# Mutating a minibinder against a Naviculales SUN domain-containing protein

The binder covers a surface made mostly of loops, where exposed aromatic side chains sit among polar and charged ones. That surface belongs to a SUN domain-containing protein from Naviculales, and the binder is a helical 65-residue miniprotein.

Target sequence: MLTSAFTSFPGRASSILQKNAKVYGPKHALDIEKSSSCWNSDGTQENCQWFVVDFNRPVEPYQVNVQFQAGFSVETCTVALKTSENDAWEPVDELEFHDVHEIQTKNLREMKPCTALKLTLEDFTDFYGRVTIYRIEVWGKELVQG

Starting binder: NPELWEKYGPMPMIKESFPDLNRRLAEAEAAGDEAEAEEVRRMIRKTERRLELFIEFMEEVLRQQ

Backbone model:
Amino acid sequence: MLTSAFTSFPGRASSILQKNAKVYGPKHALDIEKSSSCWNSDGTQENCQWFVVDFNRPVEPYQVNVQFQAGFSVETCTVALKTSENDAWEPVDELEFHDVHEIQTKNLREMKPCTALKLTLEDFTDFYGRVTIYRIEVWGKELVQG
Amino acid sequence: NPELWEKYGPMPMIKESFPDLNRRLAEAEAAGDEAEAEEVRRMIRKTERRLELFIEFMEEVLRQQ
Repeated sequence: MLTSAFTSFPGRASSILQKNAKVYGPKHALDIEKSSSCWNSDGTQENCQWFVVDFNRPVEPYQVNVQFQAGFSVETCTVALKTSENDAWEPVDELEFHDVHEIQTKNLREMKPCTALKLTLEDFTDFYGRVTIYRIEVWGKELVQG
Repeated sequence: NPELWEKYGPMPMIKESFPDLNRRLAEAEAAGDEAEAEEVRRMIRKTERRLELFIEFMEEVLRQQ
């Protein structure tokens, strides 16, 4: 599990409820030890929230697991990777989620070496475009240099 | 009874919705805007469903501990 290394990757997110990163920040979605803590976004009038996992090392992701709160989820999610070549986001999949509280496992259609992964969250189930995520896991290969 | 629930999960987002929706309903009814009033009533019912779903999730979490 690429997201099990806690010492080097605070998540980054498009917004945080009340700007209170200590209580609702993206790090809580990556904290596998505390199932009740979460990232809560702020509201949006745009069809877009996002979450970035910075691995800060060469990896090759093949699976994403996401746990939403039912009622504060999304139906559509674009997965993009940051390749070392361009520092640009390259889309590699479009995932469909159900509005449920259970963890949902999605295998990626395209796998590439990268240093970061971005989830672009669309088609909110909340009227105000708010998202609650309890858990994000990224599974993949650690790439060896040399 | 500490208000710990007010900070847990999406509870602050659910609780913030009700005052806003109730205000919008009162304004729509005062203006005679029946289309808006009915839309807001639907949103209130859906927000109540969100609270119900959160409670179901909490009950499941407690059963696993």

All structures and binding effects here are predictions from computer-built interfaces, not measurements.

At the start, the binder's second helix lies across target Leu17, Phe72 and Arg130, while its third runs past target Phe127, Gln69 and His101. Each design is compared with the template, meaning the best binder so far. Mutations always refer to the binder.

## 1. K7V/G9V/F54N

K7V/G9V/F54N yields a much looser predicted binder. In the template, Lys7 grazes target Tyr24, the Gly9 backbone hydrogen-bonds to target Asn40, and Phe54 rests against target Gln69. The mutant cannot be placed reliably. Valine may crowd the glycine site, or asparagine may be too polar at 54, but the effects cannot be separated.

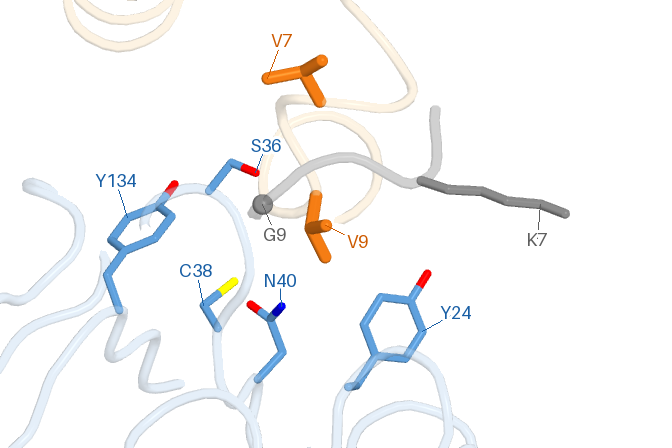
G9V and K7V near target Tyr24, Ser36 and Asn40, with old side chains gray, new ones orange and target residues blue. These views use one predicted model apiece and draw its polar contacts as dashes; the discussion ignores those that don't recur across predictions.

## 2. Y8L/G9Q/R50K

Y8L/G9Q/R50K is expected to lower affinity. Leu8 loses tyrosine's contact with target Ser36, and Gln9 trades the Asn40 bond for contact with target Tyr24, which binder Pro12 leaves along with Leu17. Lys50 keeps target Gly71 and pairs with Asp126, but gives up Phe72 and arginine's hydrogen bonds to the target backbone. Any of these losses could contribute.

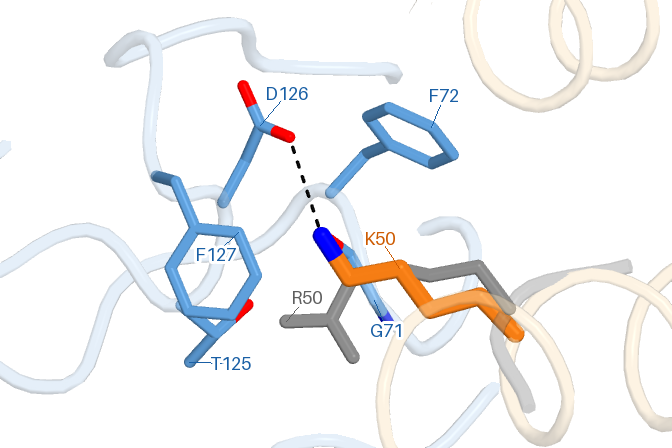
R50K beside target Gly71, Phe72, Thr125 and Asp126.

## 3. P12K

When P12K is modeled, the complex is stabilized, and this becomes the template. Early in the second helix, Pro12 touches target Leu17 and Tyr24, whereas Lys12 lies against Gln18. Binder Gly9 and Met13 also lose target Asn40, so the contacts do not explain the gain. Removing proline may let the helix settle more comfortably.

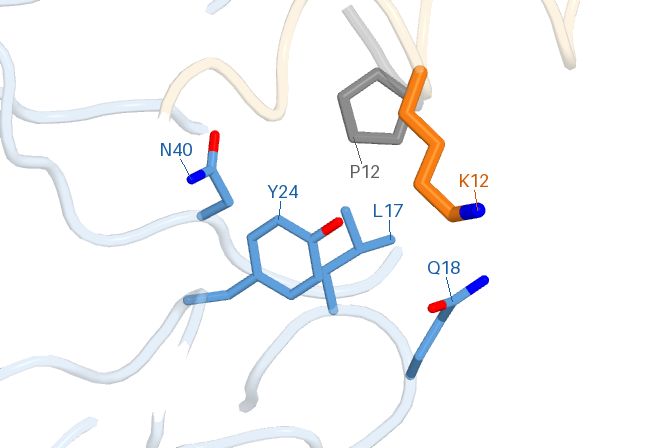
P12K with target Leu17, Gln18, Tyr24 and Asn40.

## 4. M13R/K46R

Predicted affinity after M13R/K46R stands far below the template's, with no dependable binding arrangement. Met13 normally nestles among target Leu17, Phe72 and Arg130, and Lys46 lies against target Phe127. A positive charge in that partly greasy site beside Arg130 is the likelier problem, though K46R is not tested alone.

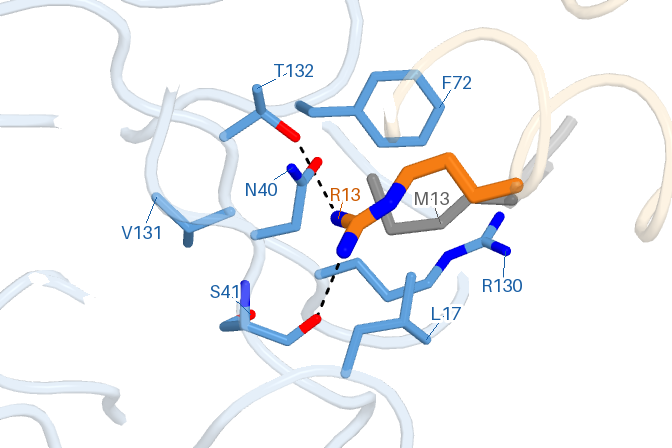
M13R among target Leu17, Phe72 and Arg130.

## 5. E6Q/S17A

E6Q/S17A: a much worse binder, by prediction. Position 6, in the first helix, has no lasting target contact with either residue. Alanine lacks the hydroxyl with which Ser17 hydrogen-bonds to target Arg130, and the bond from the binder's Met13 backbone to that arginine also disappears. This points toward S17A without isolating it.

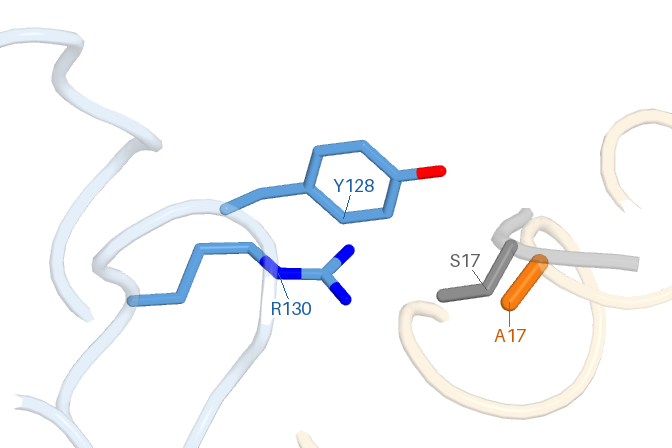
S17A near target Tyr128 and Arg130.

## 6. M13Q/S17W

M13Q/S17W is computed to yield a far looser binder, and the model finds no trustworthy placement. Both original residues engage target Arg130. Glutamine makes position 13 polar, while tryptophan replaces a small hydroxyl with a bulky ring system that may not fit.

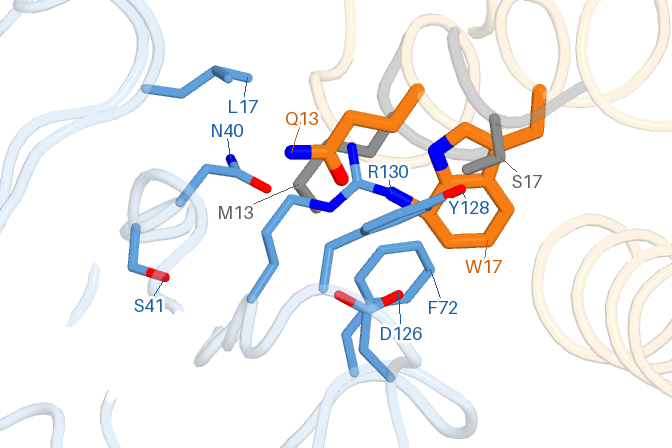
M13Q and S17W around target Leu17, Phe72, Tyr128 and Arg130.

## 7. I14L

I14L is expected to lower affinity sharply. Both side chains touch target Phe72 from the second helix, so no lost contact accounts for it. They differ only in branching, which suggests that shape matters, either against the aromatic ring or within the binder.

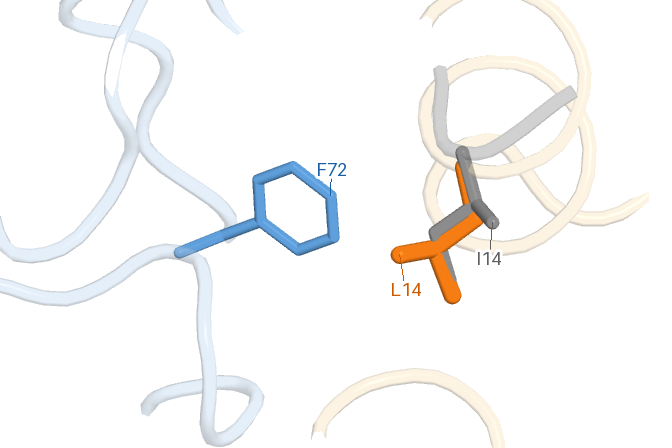
I14L against target Phe72.

## 8. M13Q

With M13Q modeled alone, the complex is strongly destabilized. Gln13 keeps methionine's contacts with target Leu17, Phe72 and Arg130, and even adds a hydrogen bond to the target's Ser41 backbone. That bond probably cannot repay the cost of burying an amide in place of a nonpolar thioether. This mutation could by itself explain the drop in design 6.

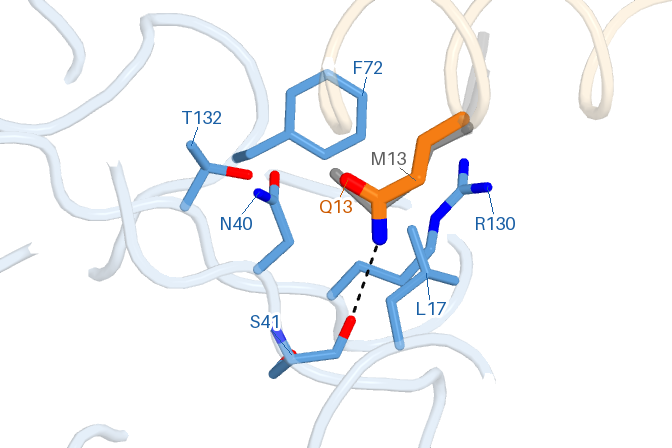
M13Q with target Leu17, Ser41, Phe72 and Arg130.

## 9. E6Q/L53Y

Computed affinity after E6Q/L53Y falls below the template's. Position 6 again stays clear of the target, and Tyr53, in the third helix, only brushes target Gln69 and Ala70, as leucine does. The contacts leave the loss unexplained. It is milder than in design 5, which shares E6Q, adding to the suspicion on S17A.

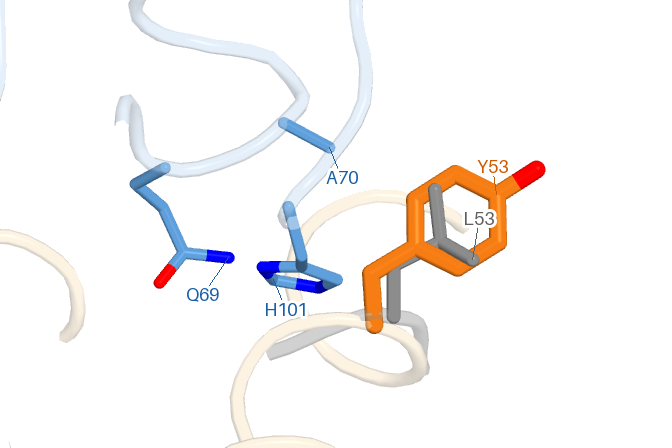
L53Y near target Gln69, Ala70 and His101.

## 10. M43L

M43L: a worse predicted binder. Leucine still meets target Phe127, but binder Lys46 leaves that ring to hydrogen-bond with the target's Thr125 backbone, and binder Arg50 approaches the like-charged target Arg130. Flexible, unbranched methionine may seat the third helix better.

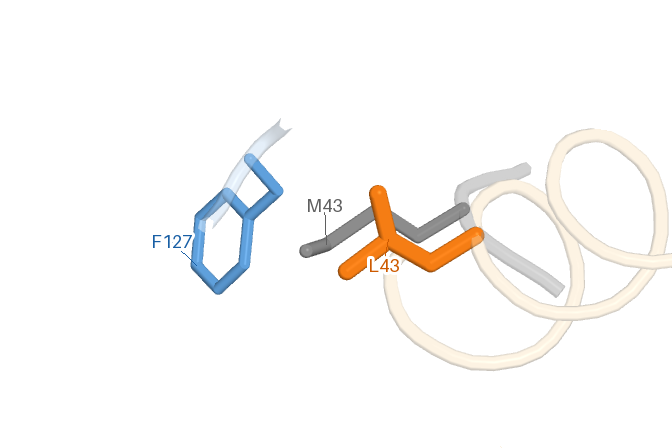
M43L against target Phe127.

## 11. E6I/P10N

E6I/P10N yields a much looser binder in the model, with no convincing bound position. Glu6 has no persistent target partner, but Pro10 sits against target Gln69, Phe72 and Thr132. Losing that compact, rigid ring near the start of the second helix is the more plausible cause, although E6I may contribute.

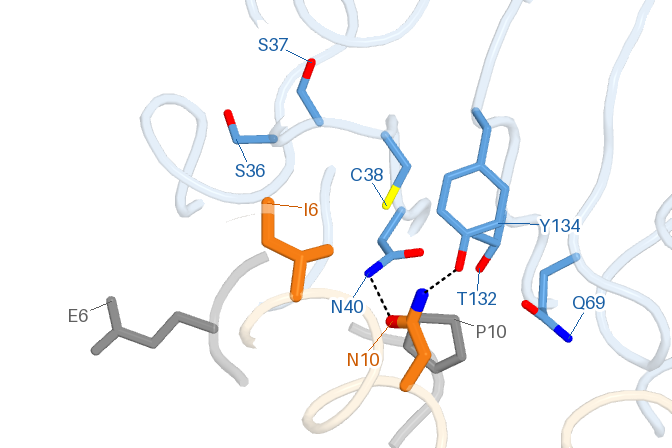
P10N and E6I near target Ser36, Asn40, Gln69 and Thr132.

## 12. D20L

D20L is expected to weaken binding. Asp20, in the second helix, hydrogen-bonds to target Tyr128, while leucine can only lean against it. Binder Lys46 also loses target Phe127. The tyrosine seems to prefer a polar partner to a purely greasy one.

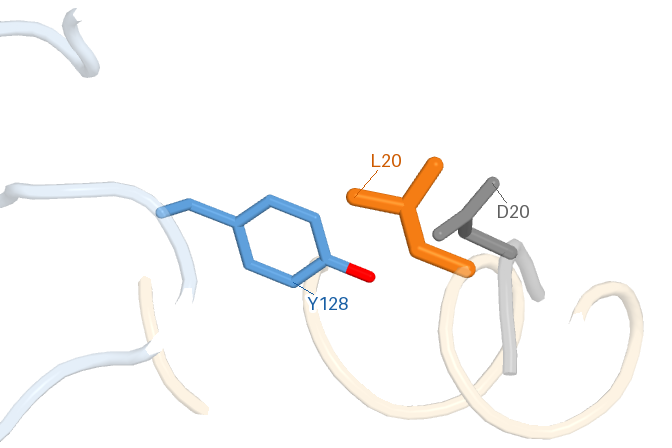
D20L beside target Tyr128.

## 13. K12R/L53I

When K12R/L53I is modeled, the complex is essentially unaffected, and the template stays. Arg12 exchanges lysine's contact with target Gln18 for a hydrogen bond to Tyr24. Ile53, like leucine, only skims target Gln69 and Ala70. Both positions appear to tolerate conservative swaps, unless their effects cancel.

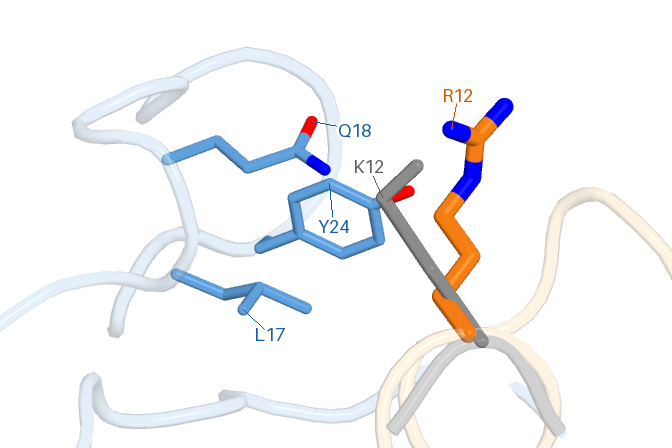
K12R with target Leu17, Gln18 and Tyr24.

## 14. Y8S/L62A

Predicted affinity after Y8S/L62A stands above the template's, so both mutations join P12K. In the binder's loop, Tyr8 touches and hydrogen-bonds to target Ser36, whereas Ser8 merely grazes Tyr24. Position 62 stays off the interface. Binder Met58 gains target Tyr134, while Pro10 loses Phe72. A smaller residue at 8 may let the third helix approach, but neither mutation is isolated.

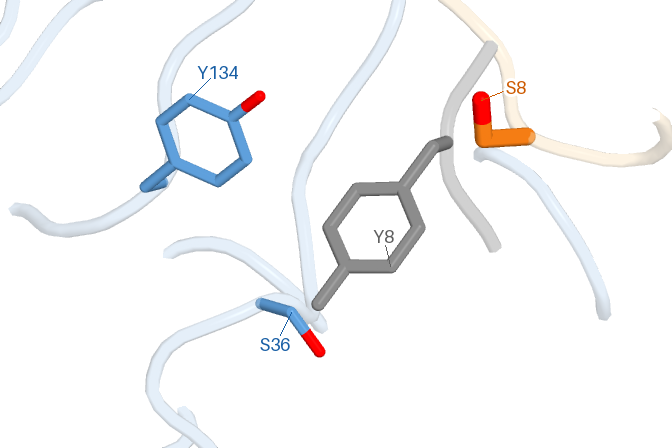
Y8S near target Ser36 and Tyr134.

## 15. T47V/M58F

T47V/M58F: a far worse binder, as computed. Val47 contacts target Phe127 more fully than threonine does, but binder Arg50 loses that ring. Further along the third helix, Phe58 abandons methionine's contacts with target Ser36 and Tyr134. The rigid ring may fit poorly, or the valine may displace its neighbors.

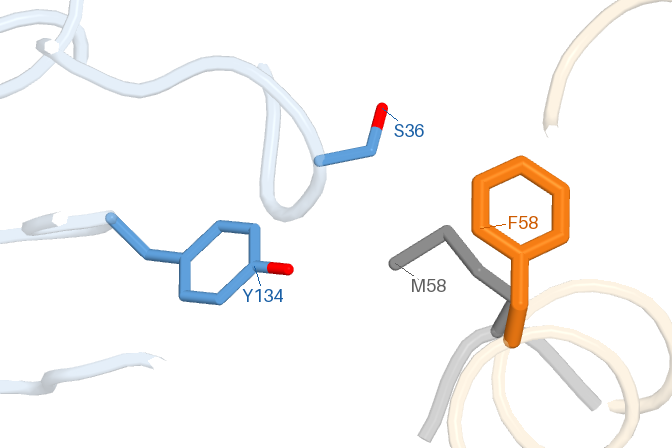
M58F near target Ser36 and Tyr134.

## 16. P19A/L51K

P19A/L51K yields a tighter predicted binder and becomes the template. Neither position holds a target contact before or after. Binder Pro10 loses target Thr132 and Arg50 loses a salt bridge to target Asp126, so the interface offers no explanation. The benefit may be internal, since alanine generally suits a helix better than proline.

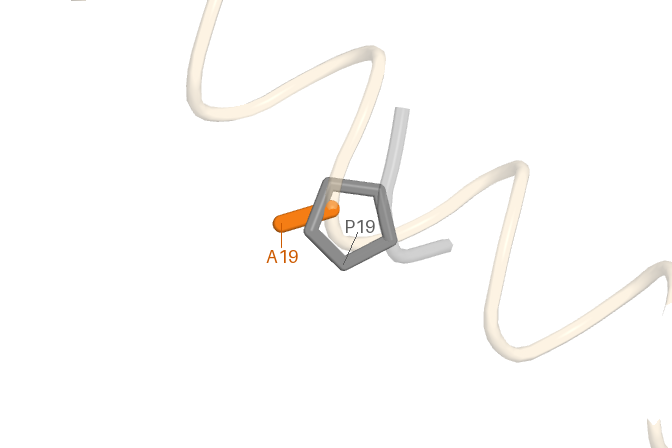
P19A, with no target residue close enough to draw.

## 17. R50N/L53A/F54I

R50N/L53A/F54I is expected to raise affinity, and all three are kept. Asn50 retains target Gly71 but drops arginine's salt bridge to Asp99 and hydrogen bond to the Thr125 backbone. Ala53 remains marginal, and Ile54 takes over phenylalanine's contact with target Gln69. Binder Trp5 gains target Ser36 and Pro10 regains Thr132, while Met58 leaves Ser36 and Tyr134. Together, the smaller side chains may let the binder reseat.

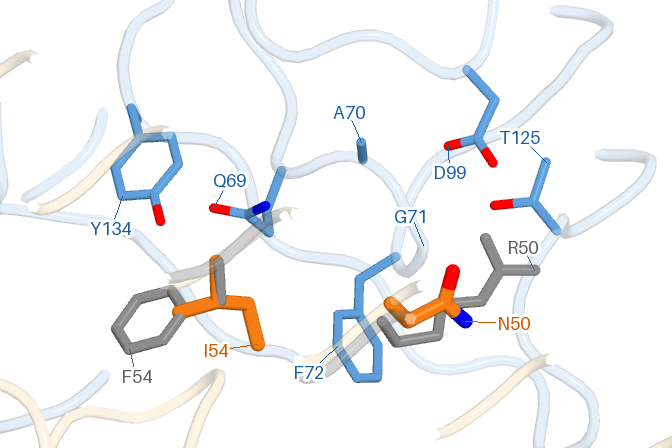
R50N and F54I near target Gln69, Gly71, Asp99 and Thr125.

## 18. D20E/M43A/A53S

When D20E/M43A/A53S is modeled, the complex is greatly destabilized. The longer Glu20 touches target Tyr128 without aspartate's hydrogen bond, and Ala43 no longer reaches Phe127. Ser53 adds a hydrogen bond to target Gln69, but binder Pro10 shifts from Gln69 and Thr132 to Cys38, and Trp5 loses target Ser36. The losses at 20 and 43 echo designs 12 and 10, though the blame cannot be divided.

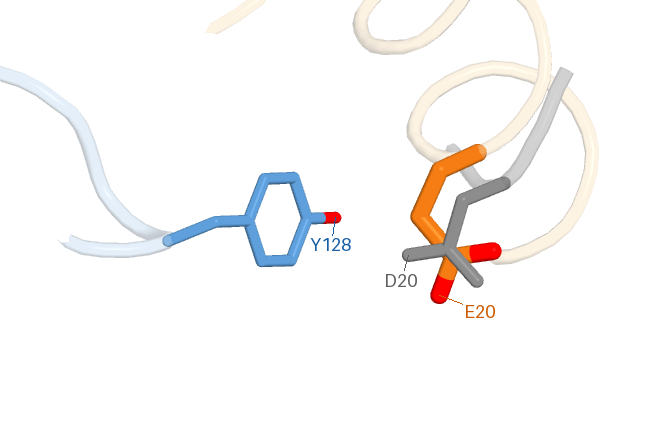
D20E beside target Tyr128.

## What this target wants

The best binder is design 17, carrying Y8S/P12K/P19A/R50N/L51K/L53A/F54I/L62A. It is predicted to bind far better than the start, with a confidently modeled interface.

Final binder: NPELWEKSGPMKMIKESFADLNRRLAEAEAAGDEAEAEEVRRMIRKTERNKEAIIEFMEEVARQQ

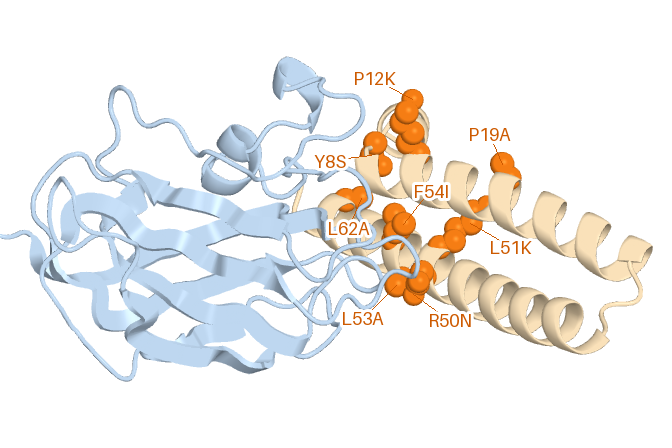
The final complex, with the target pale blue, the binder pale orange and side chains that differ from the start as orange spheres.

The predictions favor a nonpolar center on the second helix, with Met13 among target Leu17, Phe72 and Arg130 and Ile14 against Phe72. Beside it, they favor short polar partners: Ser17 for target Arg130 and Asp20 for Tyr128. On the third helix, flexible Met43 suits target Phe127, alongside Lys46. Support is firmest at 13, 14, 20 and 43, where single mutations are modeled.

The final model also sets binder Pro10 against target Gln69 and Thr132, pairs Glu16 with target Arg130, and places Phe57 against target His101 and Tyr134, with Glu60 hydrogen-bonded to His101.

The predicted gains come from around that center: lysine for proline at 12 and, in combinations, smaller residues at 8, 50, 53 and 54 plus changes off the interface. The predictions argue against polar residues at 13 and against leucine at 14, 20 or 43, and more tentatively against replacing Gly9, Pro10 or Ser17. They also caution against chasing an extra hydrogen bond at the expense of a well-fitting nonpolar side chain.